Antibody Fv mutations against a DUF2283 domain-containing protein

The target is a bacterial DUF2283 domain-containing protein: MILEYHPETDMLYIKLMEGISTESEEITPGVVLDFDERNYVIGIEIEDASKFVDLSRLELKALPLADLILTERAPTAG

The starting antibody, numbered sequentially along each chain: VH: QVQLVQSGAEVKKPGASVKVSCKASGYTFTDHLIHWVRQAPGQGLEWMGYISPYTGITKYNEKFKGKATMTSDTSASTAYMELSSLRSDDTAVYYCARQGEGRDIALNYWGQGTTVTVSS VL: DIVMTQSPSTLSASVGDRVTITCKASQSVTYHLAWYQQKPGKAPKLLISDASTLQSGVPSRFSGSGSGTEFTLTISSLQPDDFATYFCQQNYKLPYTFGQGTKLEIK

Predicted starting complex, target first:
Amino acid sequence: MILEYHPETDMLYIKLMEGISTESEEITPGVVLDFDERNYVIGIEIEDASKFVDLSRLELKALPLADLILTERAPTAG
Amino acid sequence: QVQLVQSGAEVKKPGASVKVSCKASGYTFTDHLIHWVRQAPGQGLEWMGYISPYTGITKYNEKFKGKATMTSDTSASTAYMELSSLRSDDTAVYYCARQGEGRDIALNYWGQGTTVTVSS
Amino acid sequence: DIVMTQSPSTLSASVGDRVTITCKASQSVTYHLAWYQQKPGKAPKLLISDASTLQSGVPSRFSGSGSGTEFTLTISSLQPDDFATYFCQQNYKLPYTFGQGTKLEIK
């Protein structure tokens, strides 16, 4: 599972599995599900994420993780 | 480099069928959907459907259900579209196009087009 | 089906002009919108995906903006090579649909 924040659009993308997106559905204002050709949900898009999600703190409870990878956002080029 | 090479132009009579091929190279064929888009003479673009070469799943624009049949041959890295019961208003250029990676649904590589002319 | 309406249908402009083409969707497509360029006798070429993402090899004078139902393609300084027809496409829901096209003509 990948959590990816896009500061240029203030969108949080949650990638649930590998796949090719073919359709989307906004299930409530600002929350969009992405589907593959098999109709599996492969991702979640959260718009205006800085307003509706606490991006400063992540708690992981009872996840059977084998790996945890933290990738810092690249510095903004001047 | 990614290439999609389509079969040559076809002239057909009404009631015939035609099978257009789209040979892919320069990427892993099963990693991307192949879409088909038509353009009637002097007109805009019209999405016909796609096929997943990995799963074999097809989705059609309802307008083309029963008209178009999309298949693929993974061993040949080739997608096919067959048009049945041709009519004069099926005269168009037919393009195959590759979808981008992951959640990027845009069509980033296109074949050169196949002109199908239906005349009596 | 989601109807995509482009304006204008034909646009005449001079080399060096700033050009804006508008695409309106009949319902929200969020940012799932692409722009294509097509020259006579050629296949379409992808310019912009996801409303604003410029494709590799596309000149930086091209830009896209918008979300929801209204989108724009902008050429900041028109060049002779930009004479073409431009199409928007929503790829939010099946069937995917294109705008009717905007023919950009040099004055």
């Amino acid at each position: 599972m990948i959590l990816e924040y896009h500061p240029e659009t203030d969108m949080l993308y949650i990638k649930l599995m590998e796949g090719i997106s073919t359709e989307s559905e906004e299930i409530t204002p600002g929350v969009v599900l992405d589907f593959d050709e098999r109709n599996y949900v492969i991702g979640i898009e959260i718009e205006d994420a800085s307003k509706f999600v606490d991006l400063s703190r992540l708690e992981l409870k009872a996840l059977p993780l084998a790996d945890l990878i933290l990738t810092e956002r690249a510095p903004t080029a001047g | 480099q990614v290439q999609l090479v389509q079969s040559g132009a076809e002239v057909k009579k009404p009631g015939a069928s035609v099978k257009v091929s789209c040979k892919a190279s320069g990427y892993t064929f099963t990693d991307h959907l192949i879409h088909w888009v038509r353009q009637a003479p002097g007109q805009g673009l019209e999405w016909m459907g796609y096929i997943s070469p990995y799963t074999g799943i097809t989705k059609y624009n309802e307008k083309f259900k029963g008209k178009a049949t999309m298949t693929s041959d993974t061993s040949a890295s080739t997608a096919y579209m067959e048009l049945s019961s041709l009519r004069s208003d099926d005269t168009a250029v037919y393009y195959c196009a590759r979808q981008g990676e992951g959640r990027d649904i845009a069509l980033n590589y296109w074949g050169q087009g196949t002109t199908v002319t239906v005349s009596s | 089906d989601i109807v995509m309406t482009q304006s204008p249908s034909t646009l005449s402009a001079s080399v060096g002009d700033r050009v804006t083409i508008t695409c309106k969707a009949s319902q929200s497509v969020t940012y799932h919108l692409a722009w294509y360029q097509q020259k006579p006798g050629k296949a379409p070429k992808l310019l912009i995906s996801d409303a604003s993402t410029l494709q590799s090899g596309v000149p930086s004078r091209f830009s896209g903006s918008g979300s929801g139902t209204e989108f724009t393609l902008t050429i900041s300084s028109l060049q002779p090579d930009d004479f073409a027809t431009y199409f928007c496409q929503q790829n939010y829901k099946l069937p995917y649909t294109f705008g009717q096209g905007t023919k950009l003509e040099i004055k």

All structures and binding effects described here are computed predictions, not measurements.

Candidate 1. Heavy D31, in CDR-H1, only grazes target I20. Statement: D to Y at position 31 would impair recognition of the target. True? Prediction: Not true; recognition stays steady. Tyrosine also just brushes I20, probably lying too far out to bury its ring. The starting antibody remains the working design.

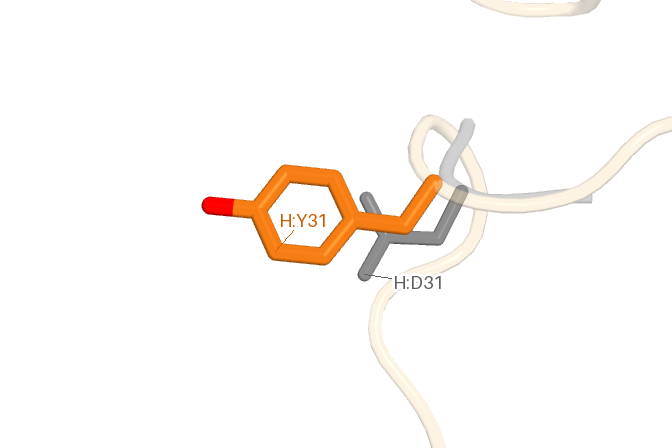
Heavy D to Y at position 31, with no target residue near enough to draw; close-ups show old side chains in gray, new ones in orange and target residues in blue. Each close-up shows one of several predicted models, with close polar atoms joined by dashes; the text goes by what most predictions agree on, which may be fewer bonds.

Candidate 2. Light K93, in CDR-L3, hydrogen-bonds to the backbone of target S24. Is it true, as a colleague thinks, that K to P at position 93 gives poorer binding than the working design? Prediction: Yes, far poorer, so lysine stays. The modelled placement is too uncertain to assign contacts. Proline restricts the backbone and lacks an amide hydrogen, so it may distort the loop.

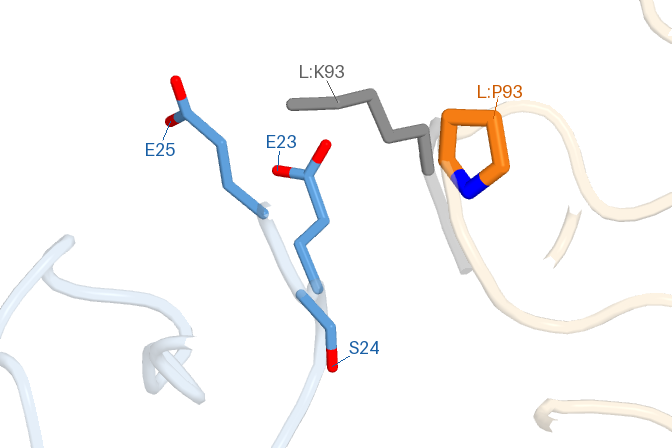
Light K to P at position 93, with target E23, S24 and E25.

Candidate 3. Heavy D31 still lies at the fringe of target I20. If the heavy chain carried D to R at position 31, would binding get stronger? Prediction: No, it would stay about the same, and aspartate is retained. Arginine makes the same faint contact. Tolerance of both a ring and a reversed charge suggests that this position contributes little.

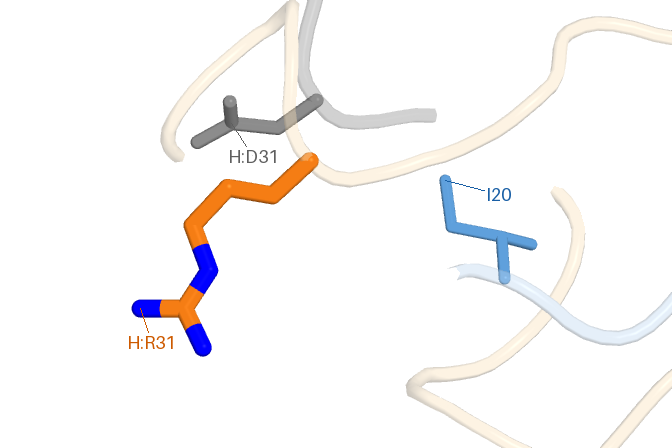
Heavy D to R at position 31, with target I20.

Candidate 4. Heavy S52, in CDR-H2, touches target E37 and hydrogen-bonds to it. Does S to Y at position 52 represent an improvement in binding? Prediction: Yes, an improvement, and it enters the working design. Tyrosine gives up the hydrogen bond but rests against both target I20 and E37, while heavy K59 gains a hydrogen bond to the E37 backbone. Covering the hydrophobic I20 with a ring plausibly outweighs the lost bond.

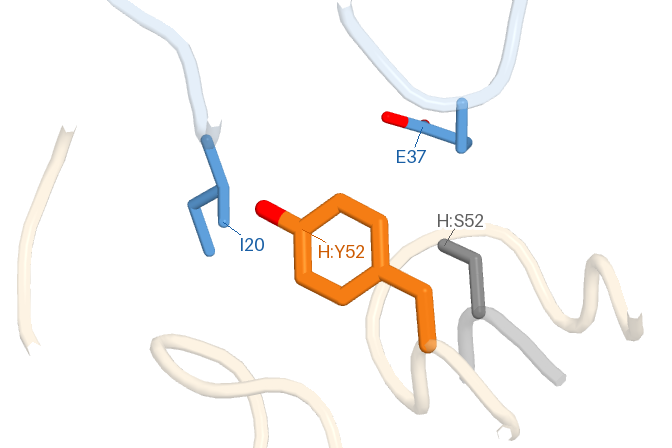
Heavy S to Y at position 52, with target I20 and E37.

Candidate 5. Light L94, in CDR-L3, lies against target E23 and hydrogen-bonds to it through its own backbone. Does L to S at position 94 weaken or strengthen binding? Prediction: It weakens binding greatly, and leucine stays. Serine hydrogen-bonds to E23, but the packing disappears. Light K93 loses its bond to target S24 and a salt bridge with E25, and heavy K59 releases target E37. Leucine's bulk may help seat the surrounding interface.

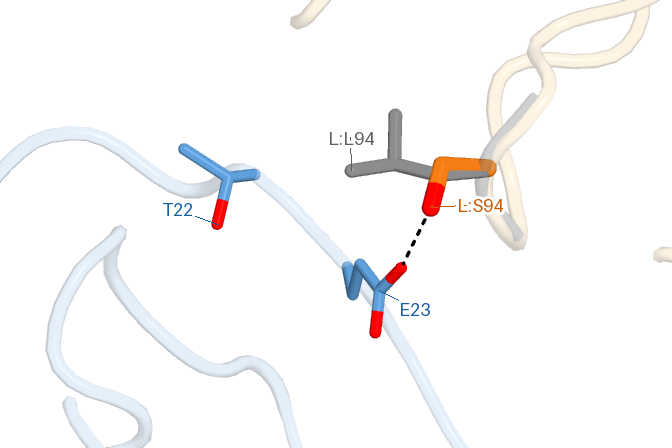
Light L to S at position 94, with target T22 and E23.

Candidate 6. In the working design, light K93 bonds to the target S24 backbone and meets E25 through packing and a salt bridge. Statement: K to R at position 93 would impair recognition. True? Prediction: Not true; recognition holds steady, and lysine is kept. Arginine pairs with target E23 instead, and light T30 loses contact with target V32. One salt bridge apparently replaces another. Since the S24 bond seems dispensable, proline's penalty more likely reflects backbone shape.

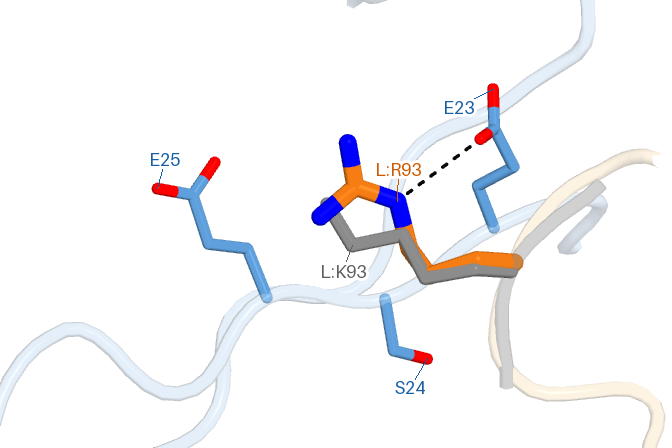
Light K to R at position 93, with target E23, S24 and E25.

Candidate 7. Heavy I105, in CDR-H3, sits against target S21 and T22. A colleague expects I to R at position 105 to give poorer binding than the working design. Do you agree? Prediction: No, binding is stronger, and the mutation is carried forward. Arginine keeps those contacts, packs against target E23, hydrogen-bonds to S21, S24 and the E23 backbone, and forms a salt bridge with D34. Its long, positive side chain seems well suited to this polar, acidic patch. Elsewhere, heavy R103 pairs with target E4 and light Y31 settles against target E45, while light H32 and K93 lose their bonds to target S24 and light T30 leaves target V32.

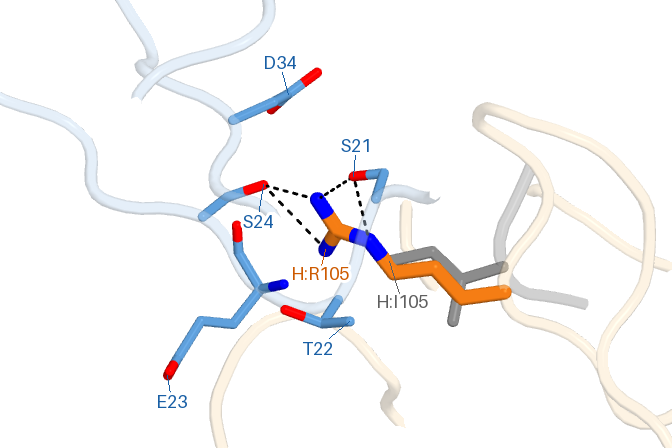
Heavy I to R at position 105, with target S21 through S24 and D34.

Candidate 8. Light Y31, in CDR-L1, leans on target E45 and hydrogen-bonds to it. If the light chain carried Y to R at position 31, would binding get stronger? Prediction: Yes, it would, and this becomes the working design. Arginine rests on target T9 instead. Light K93 gains a salt bridge with target E25, while heavy T55 and R103 lose their links to target E37 and E4, respectively. These exchanges do not clearly explain the gain, though added positive charge may suit the acidic surface.

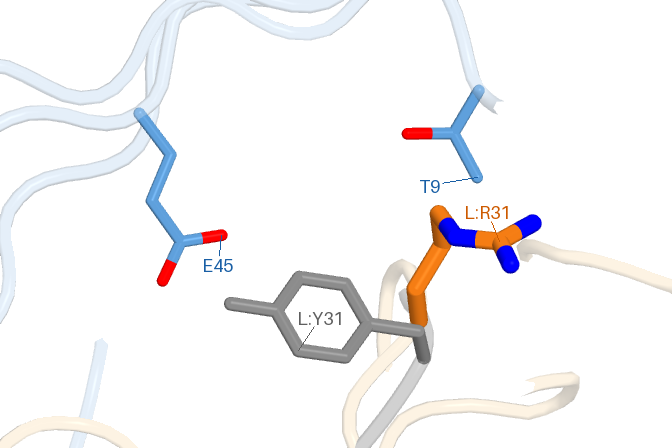
Light Y to R at position 31, with target T9 and E45.

Candidate 9. Light L94 still holds target E23 through packing and a backbone hydrogen bond. Does L to S at position 94 improve binding in the present working design? Prediction: No, it is a regression and is set aside. Serine again bonds to E23 without packing, and heavy K59 again loses target E37. A penalty in two backgrounds suggests that a small polar group cannot replace leucine's bulk.

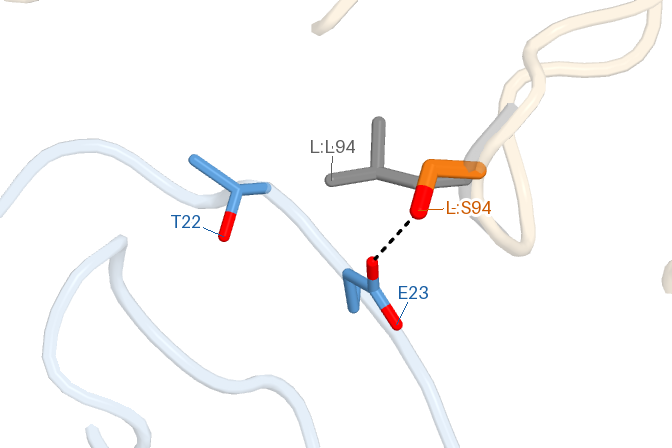
Light L to S at position 94, with target T22 and E23.

Candidate 10. Heavy R105 engages target S21 through S24 and pairs with D34. Does R to I at position 105 weaken or strengthen binding? Prediction: It weakens binding, so arginine stays. Isoleucine retains only the packing against S21 and T22, although light K93 recovers its bond to the target S24 backbone. The reversal supports the inference that arginine's polar network matters.

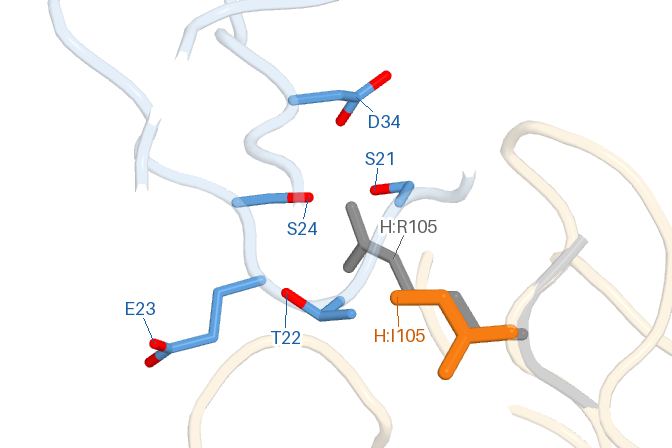
Heavy R to I at position 105, with target S21 through S24 and D34.

Candidate 11. Heavy R103, in CDR-H3, lies against target Y13 and now forms a salt bridge with E45. Statement: R to Q at position 103 would impair recognition. True? Prediction: Not true; recognition stays steady, and the working design is unchanged. Glutamine preserves the Y13 contact without the salt bridge. That charge pair may be worth little more than the interactions with water it replaces.

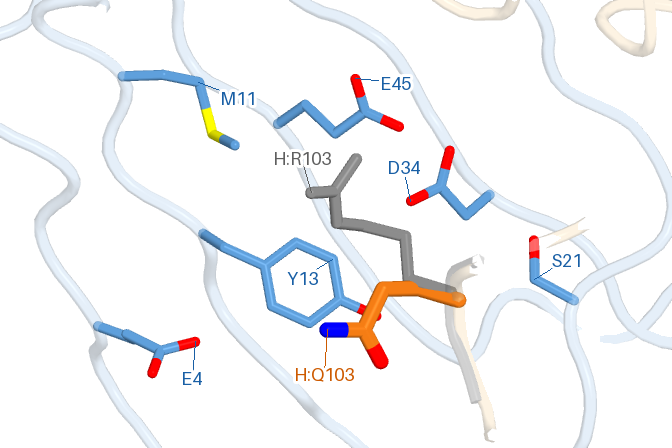
Heavy R to Q at position 103, with target residues including E4, Y13 and E45.

Candidate 12. Light Y92, in CDR-L3, bonds backbone to backbone with target S24, packs against S24 and E25, and hydrogen-bonds to the E26 backbone. Is it true, as a colleague suspects, that Y to H at position 92 gives poorer binding? Prediction: No, binding is comparable, and tyrosine remains. Histidine keeps both S24 contacts but loses the others. The backbone pairing and nearby packing, which either ring allows, probably matter most.

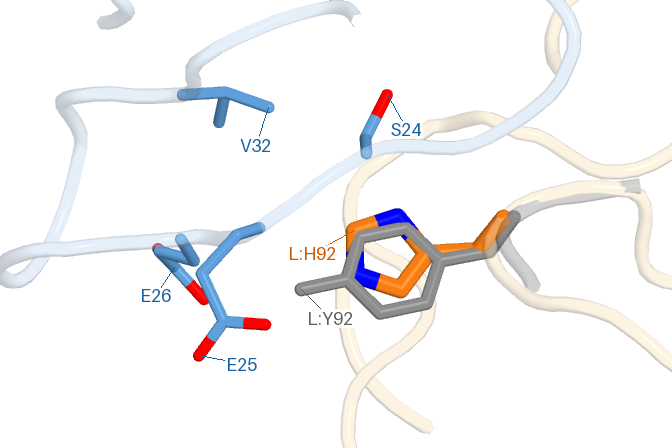
Light Y to H at position 92, with target S24, E25, E26 and V32.

Candidate 13. Heavy K59, in CDR-H2, hydrogen-bonds to the target E37 backbone. With K to Y at position 59, would binding get stronger? Prediction: No, it would stay about the same, so lysine is retained. Tyrosine finds no lasting target contact, while light K93 regains its bond to target S24. The lost bond appears either minor or compensated.

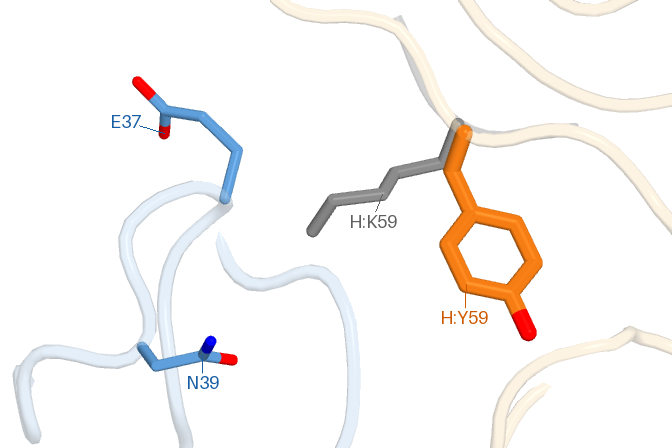
Heavy K to Y at position 59, with target E37 and N39.

Candidate 14. Heavy T55, in CDR-H2, now only skims target E37 and R38. Does T to K at position 55 represent an improvement? Prediction: No; binding is neither better nor worse, and threonine stays. Lysine brings a positive charge near the likewise positive R38, and heavy Y50 and K59 lose their contacts with target E37. The contacts do not explain why this carries no clear cost.

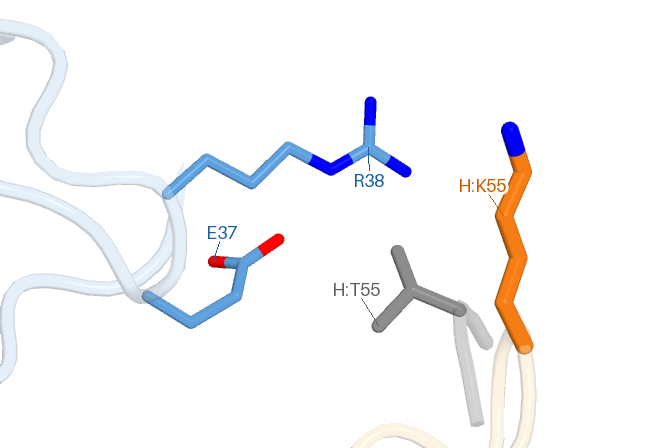
Heavy T to K at position 55, with target E37 and R38.

Candidate 15. Light N91, in CDR-L3, makes marginal contact with target T22. Does N to W at position 91 weaken or strengthen binding? Prediction: Neither; it is steady, and the mutation is not kept. Tryptophan makes no consistent target contact. Heavy R103 gains packing against target M11, while heavy K59 and G102 lose their bonds to target E37 and S21, respectively. These shifts may roughly cancel.

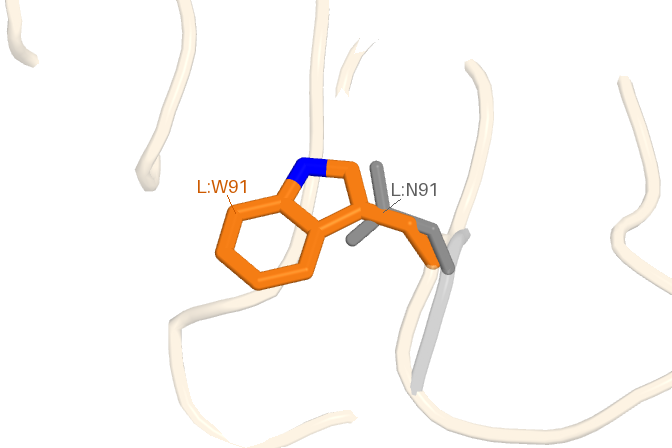
Light N to W at position 91, with no target residue near enough to draw.

Candidate 16. Light N91 still scarcely reaches target T22. Statement: N to D at position 91 would impair recognition. True? Prediction: Not true; recognition stays steady, and asparagine remains. Aspartate touches T22 just as lightly. This position probably engages the target too little for either added charge or added bulk to matter.

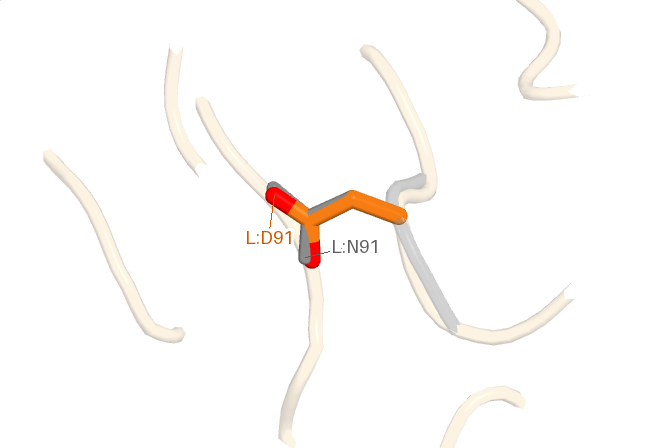
Light N to D at position 91, with no target residue near enough to draw.

The best design overall carries heavy S to Y at position 52, heavy I to R at position 105 and light Y to R at position 31. It is predicted to bind far better than the start, and its interface is modelled with confidence.

Its sequence: VH: QVQLVQSGAEVKKPGASVKVSCKASGYTFTDHLIHWVRQAPGQGLEWMGYIYPYTGITKYNEKFKGKATMTSDTSASTAYMELSSLRSDDTAVYYCARQGEGRDRALNYWGQGTTVTVSS VL: DIVMTQSPSTLSASVGDRVTITCKASQSVTRHLAWYQQKPGKAPKLLISDASTLQSGVPSRFSGSGSGTEFTLTISSLQPDDFATYFCQQNYKLPYTFGQGTKLEIK

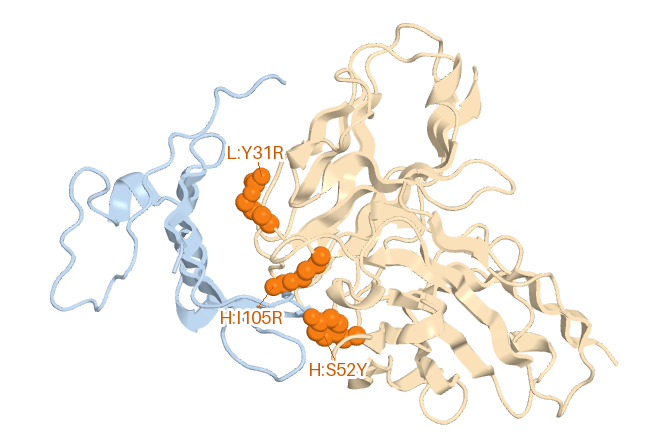
The whole final complex, with the target in pale blue, the antibody in pale orange and side chains that differ from the start as orange spheres.

The predictions favor a binder that grips target S21 through E26, often by the backbone. Heavy Q99 and G102 and light Y92, L94 and Y96 supply hydrogen bonds along this stretch, and light H32 bonds to target S24 and E45. Heavy position 105 favors arginine, a long, positive hydrogen-bond donor that reaches target D34. Heavy position 52 favors an aromatic ring spanning target I20 and E37, alongside heavy L33, Y50 and I57. On the light chain, the favored choices are arginine at 31, leucine's hydrophobic bulk at 94, either tyrosine or histidine at 92, and either lysine or arginine at 93.

The predictions argue against proline at light 93, serine at light 94 and a return to isoleucine at heavy 105. Positive charge alone is not enough on this acidic target, since adding it at heavy 31 or 55 brings no predicted gain. Nor do larger rings help at heavy 31, heavy 59 or light 91, where they find little target surface to cover.